# Changing a minibinder against a methyltransferase domain-containing protein

The target is a methyltransferase domain-containing protein: MSFEDIIEDIFSQRAKKISGHDPWRYGEILAKKTDEIEFNWLVNNLEINQNTTVVDVGCGSGRHVMYMANLTDVKEIIGCDFIEKYINFLNESIESRKLQNARGVVGKATNFAEKINIKEVDIVTAIGVIQYLTSEKEFKEFVNNCSKIIKMGGSLVLKHPLSTSESYVLDYERVEMETRYVAKYYNLSDIMDFLRDDFELMSIERTFTEENLGKDIEDVERDFRARQMWIHLIKK

The starting minibinder is: SIFKELKKESKNEEELLEKLKEAQKELIKLLDDKEGIDPKKFLEQSPIDEAIFLESKSKKLREMYFIVTQSIKVIN

The two are predicted to dock like this:
Amino acid sequence: MSFEDIIEDIFSQRAKKISGHDPWRYGEILAKKTDEIEFNWLVNNLEINQNTTVVDVGCGSGRHVMYMANLTDVKEIIGCDFIEKYINFLNESIESRKLQNARGVVGKATNFAEKINIKEVDIVTAIGVIQYLTSEKEFKEFVNNCSKIIKMGGSLVLKHPLSTSESYVLDYERVEMETRYVAKYYNLSDIMDFLRDDFELMSIERTFTEENLGKDIEDVERDFRARQMWIHLIKK
Amino acid sequence: SIFKELKKESKNEEELLEKLKEAQKELIKLLDDKEGIDPKKFLEQSPIDEAIFLESKSKKLREMYFIVTQSIKVIN
């Protein structure tokens, strides 16, 4: 069984366990606060207006999609996730709020371009996603999808817990999630080896700091998130 | 970010690499002066030491050093 199969099973089993009391993220203590920090960074660092189309790859149940649709004048925001239950929840939320510029689509990071069926997108985001693309094949497929769909001069935005040395694989039991955790934490050099042919690196900066997370959060929770980095690239 | 600023000031990748190396040397001096640490000690030892180097309470200088050092590896 490949890591791809194992990771998909892990996420599928997590989705079955959702009680409905936290539709945004299963089991994360700070999920709402971190999603707000992430959304605020996006609107402050990207040009999002009535001419902008955004695709959020690996959107989960769509908190960023809903924030963008409700709090900006974005032309269109599309969330994509392979978990159908999450996309159903997102589309129900969109319909209940009568949002005309948002939709959810079932698809994987390795095939989302085919599933969303649009081109010349201004922005693609993949927030906490590439660590689950553990093989060279999967990462190359993701990059190909991004390259097909993002317009020249458009943005690819990643959020990733960068390795400070060599890229490495994690495979362990995560007690707080009651499930196995399988991921690959890349260093920047390995990420750019996949991306440099089609994309130019524009910026790197820390996602979570003591200032934005706050001092009332335990040090271990802040330190766990300390290597989360924004990586902003431009399509050539 | 420090990468974005240096990139704006650079005409090409060679000039950017030179500016990154110059910034790295200056940040080593500032980290010694302001915090009394040698950041190369952390980056040459292990992933655990590097994770401790860049924790939530870490000052801006450590973040800048990390970004500059990773960027040099990307270009070089």

All structures here, and all verdicts on binding, are computed rather than measured.

## 1. Phenylalanine 53 to tyrosine

Changing phenylalanine 53 to tyrosine is predicted to weaken binding greatly. This binder loop residue has no lasting target contact in the parent sequence, and the mutant cannot be placed reliably on the target. Tyrosine adds only a hydroxyl, and the contacts do not explain its cost.

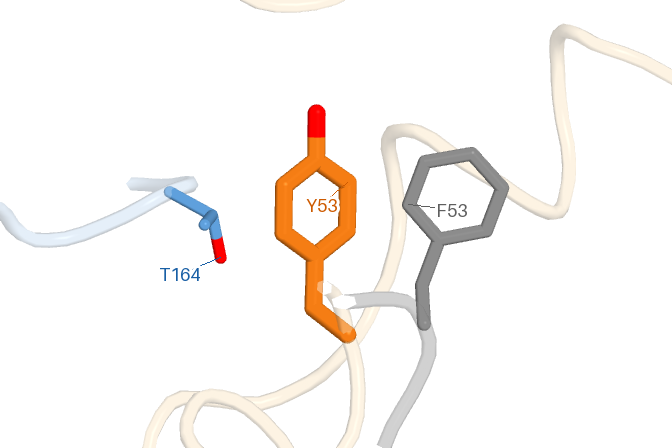
Phenylalanine 53 to tyrosine near target Thr164, with the old side chain gray, the new one orange and target residues blue. These views use one predicted model apiece and draw its polar contacts as dashes; the text follows the consensus of the predictions, so the two can differ.

## 2. Serine 58 to lysine

With serine 58 changed to lysine, the mutant is expected to be a much weaker binder. The loop serine only grazes target Arg206, and the mutant has no dependable docked position. A long, positive side chain may be unwelcome beside that arginine.

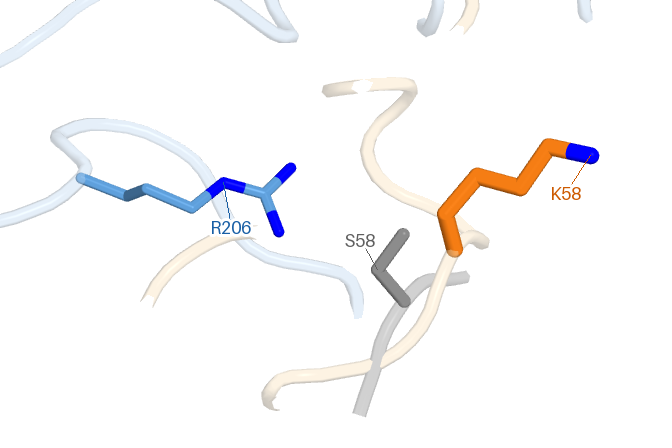
Serine 58 to lysine, with target Arg206.

## 3. Serine 46 to isoleucine, phenylalanine 53 to tyrosine, glutamate 63 to aspartate

These three changes together are predicted to weaken binding sharply, leaving the binder's placement uncertain. Of the original residues, only Glu63 in helix 4 makes steady contact, lying against target Arg206. Aspartate keeps its charge with less reach, but Tyr53 alone already gives a large loss, so the other changes cannot be judged.

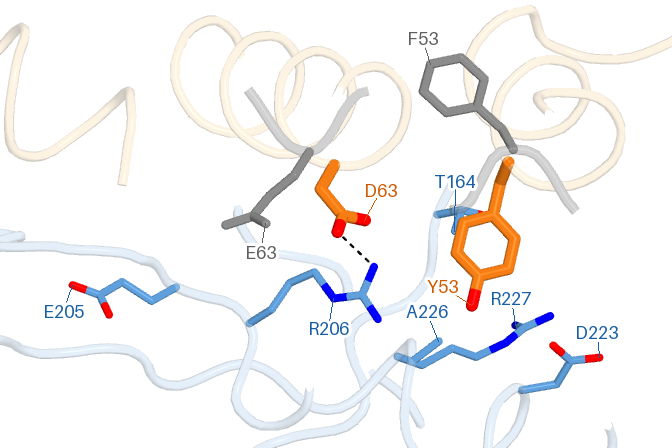
Phenylalanine 53 to tyrosine and glutamate 63 to aspartate, with target residues including Thr164, Arg206 and Arg227.

## 4. Methionine 64 to glutamate

A far weaker binder is expected when methionine 64 becomes glutamate. This helix 4 residue makes no persistent target contact, yet the mutant finds no convincing fit. The charge might disturb the binder's own packing, though the contacts cannot show this.

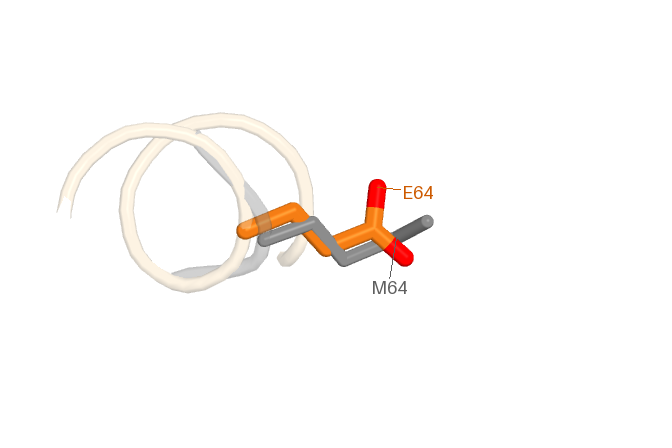
Methionine 64 to glutamate, with no target residue close enough to draw.

## 5. Phenylalanine 42 to leucine, leucine 54 to lysine, isoleucine 75 to tyrosine

This trio is predicted to strengthen binding, and the mutant becomes the parent sequence. Position 42 in helix 3 stays out of contact. Loop position 54 gives up light contact with target Arg206, Ala226 and Met229, while Tyr75 in helix 4 now brushes target Leu201.

The binder also shifts. Its Phe3 gains contact with target Ser203 and Ile204, its Asp49 replaces Glu50 against target Thr164, and its Glu55 moves away from the like-charged target Asp223. The new seating may explain the gain, but no single change can take credit.

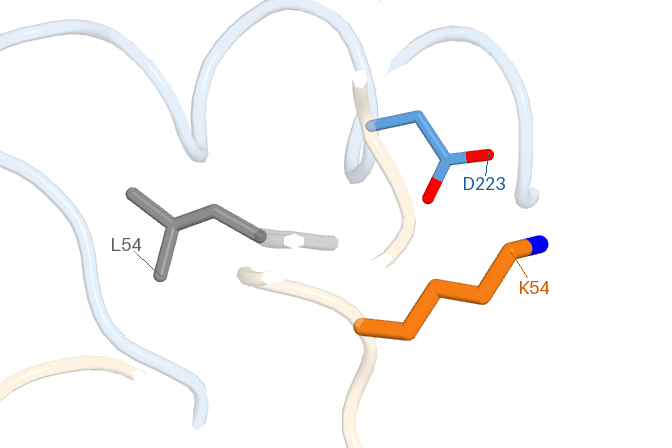
Leucine 54 to lysine near target Asp223, with the old binder laid onto the new pose.

## 6. Leucine 43 to threonine

Predicted binding stays about level when leucine 43 becomes threonine, so the parent sequence stands. This helix 3 position loses its faint contact with target Thr164, as binder Asp49 and Gln70 also let go of that residue. A new salt bridge from binder Glu50 to target Arg227 may compensate.

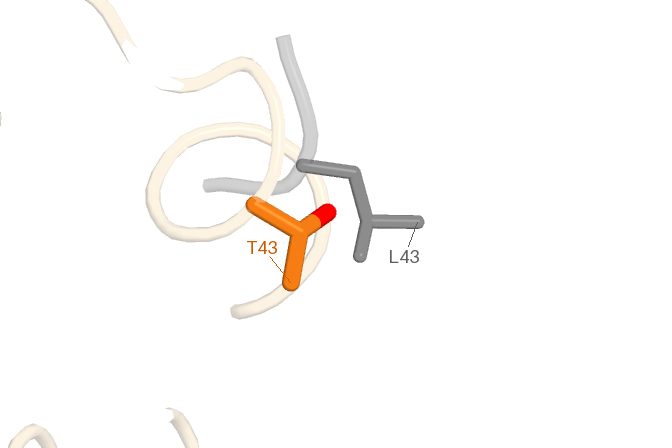
Leucine 43 to threonine, with no target residue within drawing range.

## 7. Proline 47 to leucine

Changing proline 47 to leucine is predicted to leave binding essentially unchanged, and the change is not kept. Neither residue engages the target steadily, which suggests that this loop position needs no proline ring and gains nothing from a larger hydrophobic group.

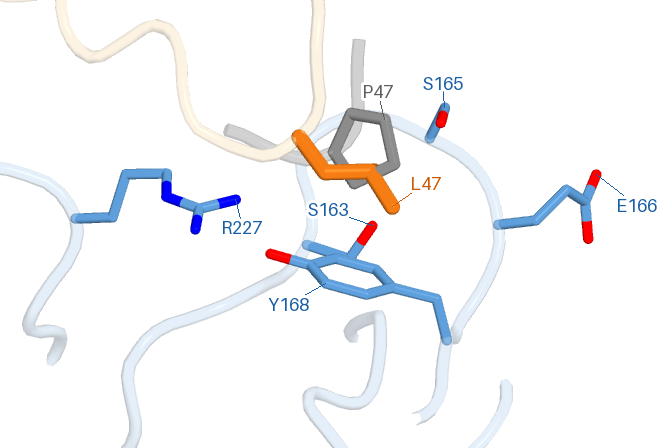
Proline 47 to leucine, with target residues including Ser165, Tyr168 and Arg227.

## 8. Serine 1 to threonine, lysine 59 to isoleucine, glutamine 70 to isoleucine

This mutant is expected to bind about as well as the parent sequence, which is retained. Thr1 preserves the hydrogen bond to the target's Ile204 backbone and adds contact with its Glu205. In helix 4, Ile59 loses the salt bridge to target Glu210, while Ile70 still rests on target Leu188 but lacks glutamine's hydrogen bonds to the Thr164 and Leu188 backbones. The binder shifts, and gains may be masking losses.

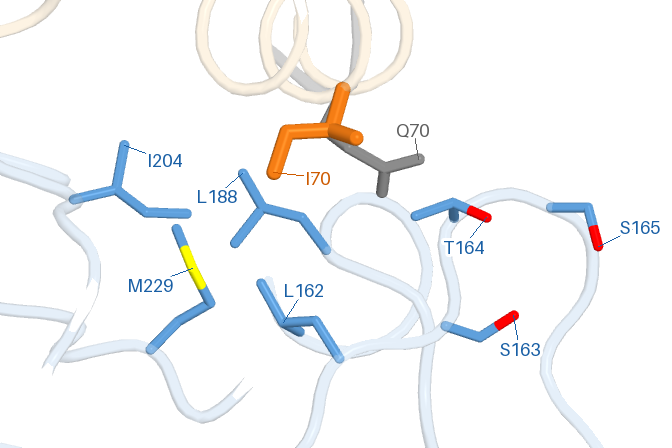
Glutamine 70 to isoleucine, with target residues including Thr164 and Leu188.

## 9. Phenylalanine 66 to arginine

Changing phenylalanine 66 to arginine is predicted to weaken binding. From helix 4, the ring covers target Leu162, Thr164 and Met229. Arginine keeps only the Thr164 contact and brings positive charge near target Arg206. Lost hydrophobic packing and repulsion probably outweigh new bonds elsewhere, such as binder Lys54's salt bridge to target Asp219.

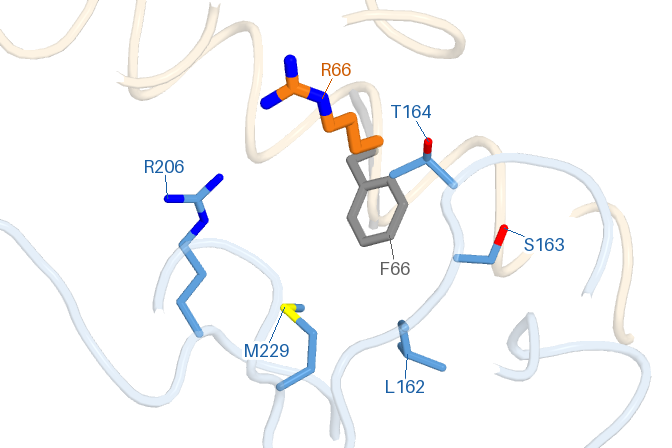
Phenylalanine 66 to arginine, with target residues including Leu162, Arg206 and Met229.

## 10. Phenylalanine 3 to glutamine, phenylalanine 66 to tyrosine, valine 74 to isoleucine

The combination is expected to make a much weaker binder, with no trustworthy docking arrangement. In the parent sequence, Phe3 in helix 1 lies along target Leu201 to Ile204, Phe66 covers target Leu162 and Met229, and Val74 in helix 4 meets target Leu188 and Met192. Added polarity or bulk could upset any of these hydrophobic contacts, so the blame cannot be assigned.

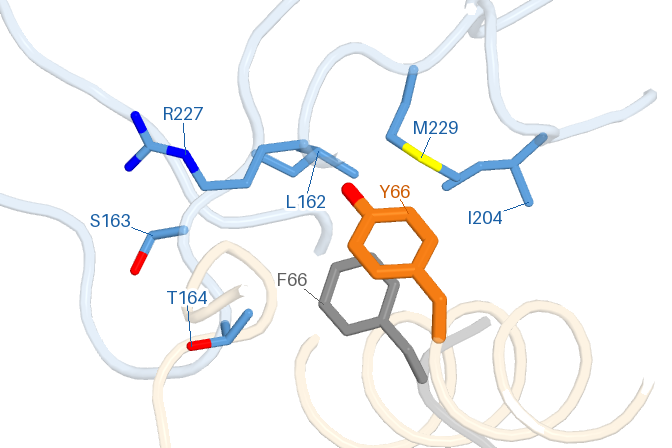
Phenylalanine 66 to tyrosine, laid onto the earlier design's pose, with target residues including Leu162, Thr164 and Met229.

## 11. Isoleucine 48 to glycine

A stronger binder is expected from changing isoleucine 48 to glycine, and this becomes the parent sequence. Isoleucine only skims target Arg227, and glycine lightly touches both it and Tyr168. Nearby, binder Glu50 forms a salt bridge with Arg227 and leaves the like-charged target Asp223, while binder Phe53 trades target Arg206 for Thr164. Glycine's small size and flexibility may let the loop settle more favorably.

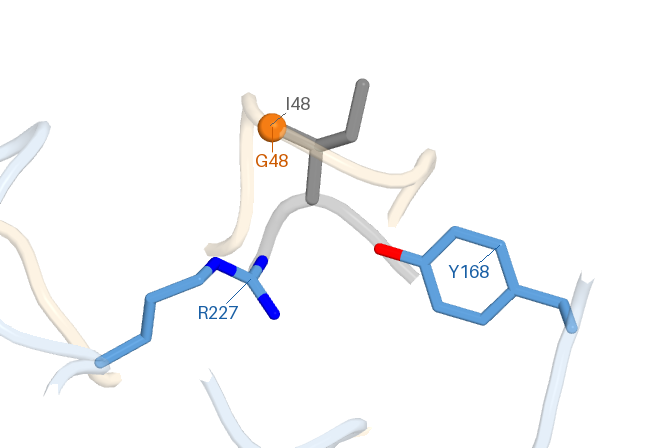
Isoleucine 48 to glycine, with target Tyr168 and Arg227.

## 12. Lysine 25 to glutamate

Changing lysine 25 to glutamate is predicted to strengthen binding, and the change is carried forward. Neither side chain at this helix 2 position holds a target contact. Binder Gln45, however, now lies against target Ser165 and Tyr168 and hydrogen-bonds to the Glu166 backbone. The effect appears indirect, and the contacts do not reveal how the charge reversal produces it.

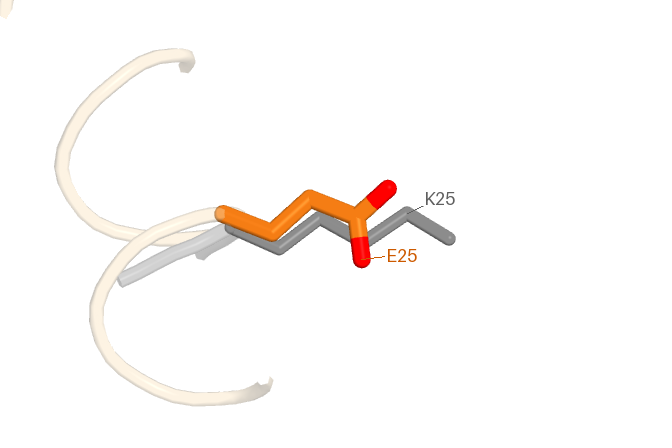
Lysine 25 to glutamate, with no target residue near enough to show.

## 13. Valine 74 to glutamate

Predicted binding weakens drastically when valine 74 becomes glutamate. Valine nestles against target Leu188 and Met192, with its backbone hydrogen-bonded to target Arg196, whereas the mutant has no reliable bound position. Burying a carboxylate against those hydrophobic residues is probably costly, even with an arginine nearby.

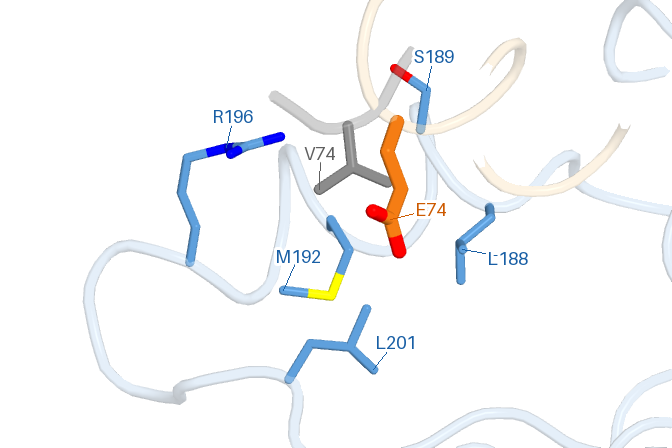
Valine 74 to glutamate, laid onto the earlier design's pose, with target residues including Leu188, Met192 and Arg196.

## 14. Lysine 4 to phenylalanine, phenylalanine 53 to serine, tyrosine 75 to leucine

Together these changes are predicted to weaken binding severely. Position 4 in helix 1 moves from target Ser203 to Met202, and Leu75 loses the slight touch on target Leu201. Ser53 keeps none of the ring's contacts with target Thr164, Ala226 and Arg227. The binder shifts, and its Gln45 loses contact with target Ser165, Glu166 and Tyr168. The missing ring is a plausible cause, but it is not isolated here.

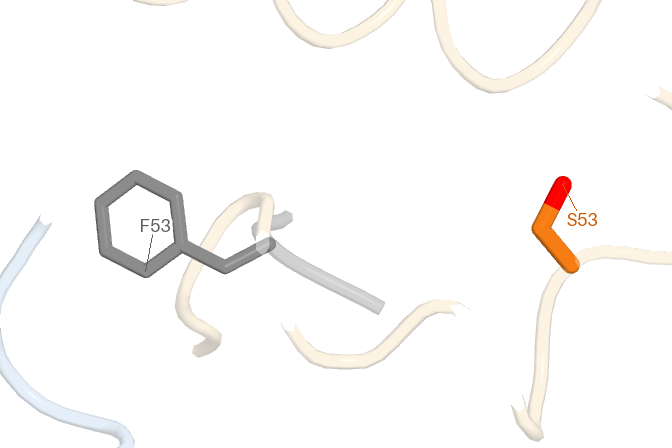
Phenylalanine 53 to serine, with the old binder laid onto the new pose and no target residue close enough to draw.

## 15. Lysine 59 to isoleucine

Changing only lysine 59 to isoleucine is expected to give a far weaker binder. Lysine now sits near the like-charged target Arg206 and Arg222, and isoleucine instead lies against target Glu210. Binder Glu50 gains contacts, but binder Ser1, Leu43 and Gln45 lose ones with target Glu205, Thr164 and Ser165, respectively. Those losses may outweigh any relief from repulsion. The same change appears in the neutral mutant 8, so its effect seems to depend on the surrounding sequence.

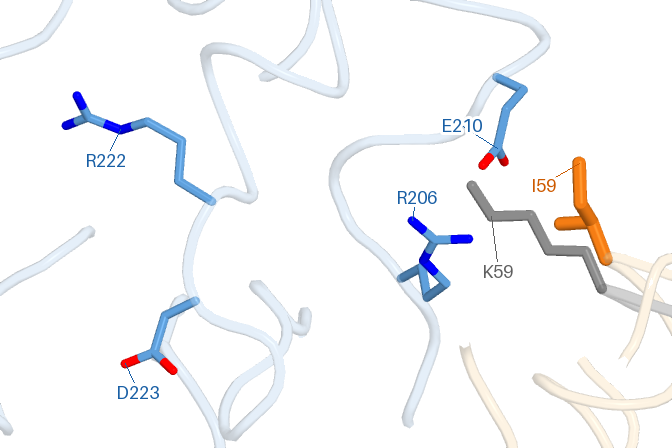
Lysine 59 to isoleucine, with target Arg206, Glu210, Arg222 and Asp223.

## What this target wants

The best design is mutant 12: SIFKELKKESKNEEELLEKLKEAQEELIKLLDDKEGIDPKKLLEQSPGDEAIFKESKSKKLREMYFIVTQSIKVYN

It carries Glu25, Leu42, Gly48, Lys54 and Tyr75, has a confidently modelled interface, and is expected to bind far more strongly than the starting sequence.

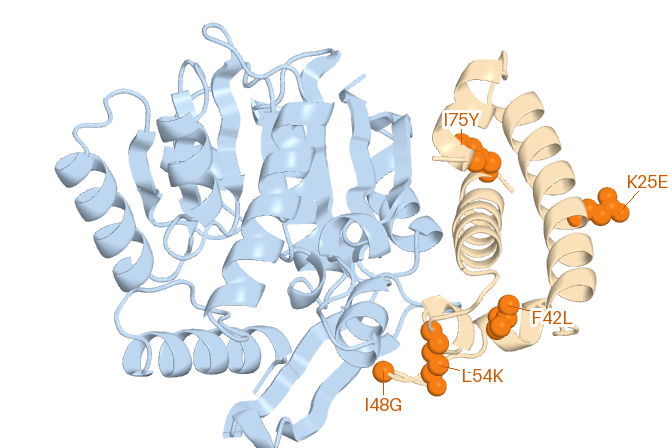
The final complex, with the target pale blue, the binder pale orange and side chains that differ from the start as orange spheres.

The predictions favor hydrophobic binder residues at the main packing sites: Phe3 along target Leu201 to Ile204, Phe53 against Thr164, Ala226 and Arg227, Phe66 on Leu162 and Met229, and Val74 on Leu188 and Met192. Around these, binder Lys7, Glu50, Glu55 and Glu63 form salt bridges with target Glu200, Arg227, Arg222 and Arg206, respectively. Binder Ser1, Gln45 and Gln70 hydrogen-bond to the target backbone, although these pairings are not tested individually.

The predictions also favor glycine at 48 and glutamate at 25, which seem to help other residues make contact. They disfavor arginine at 66, glutamate at 64 or 74, lysine at 58, tyrosine at 53 and, in the final sequence, isoleucine at 59.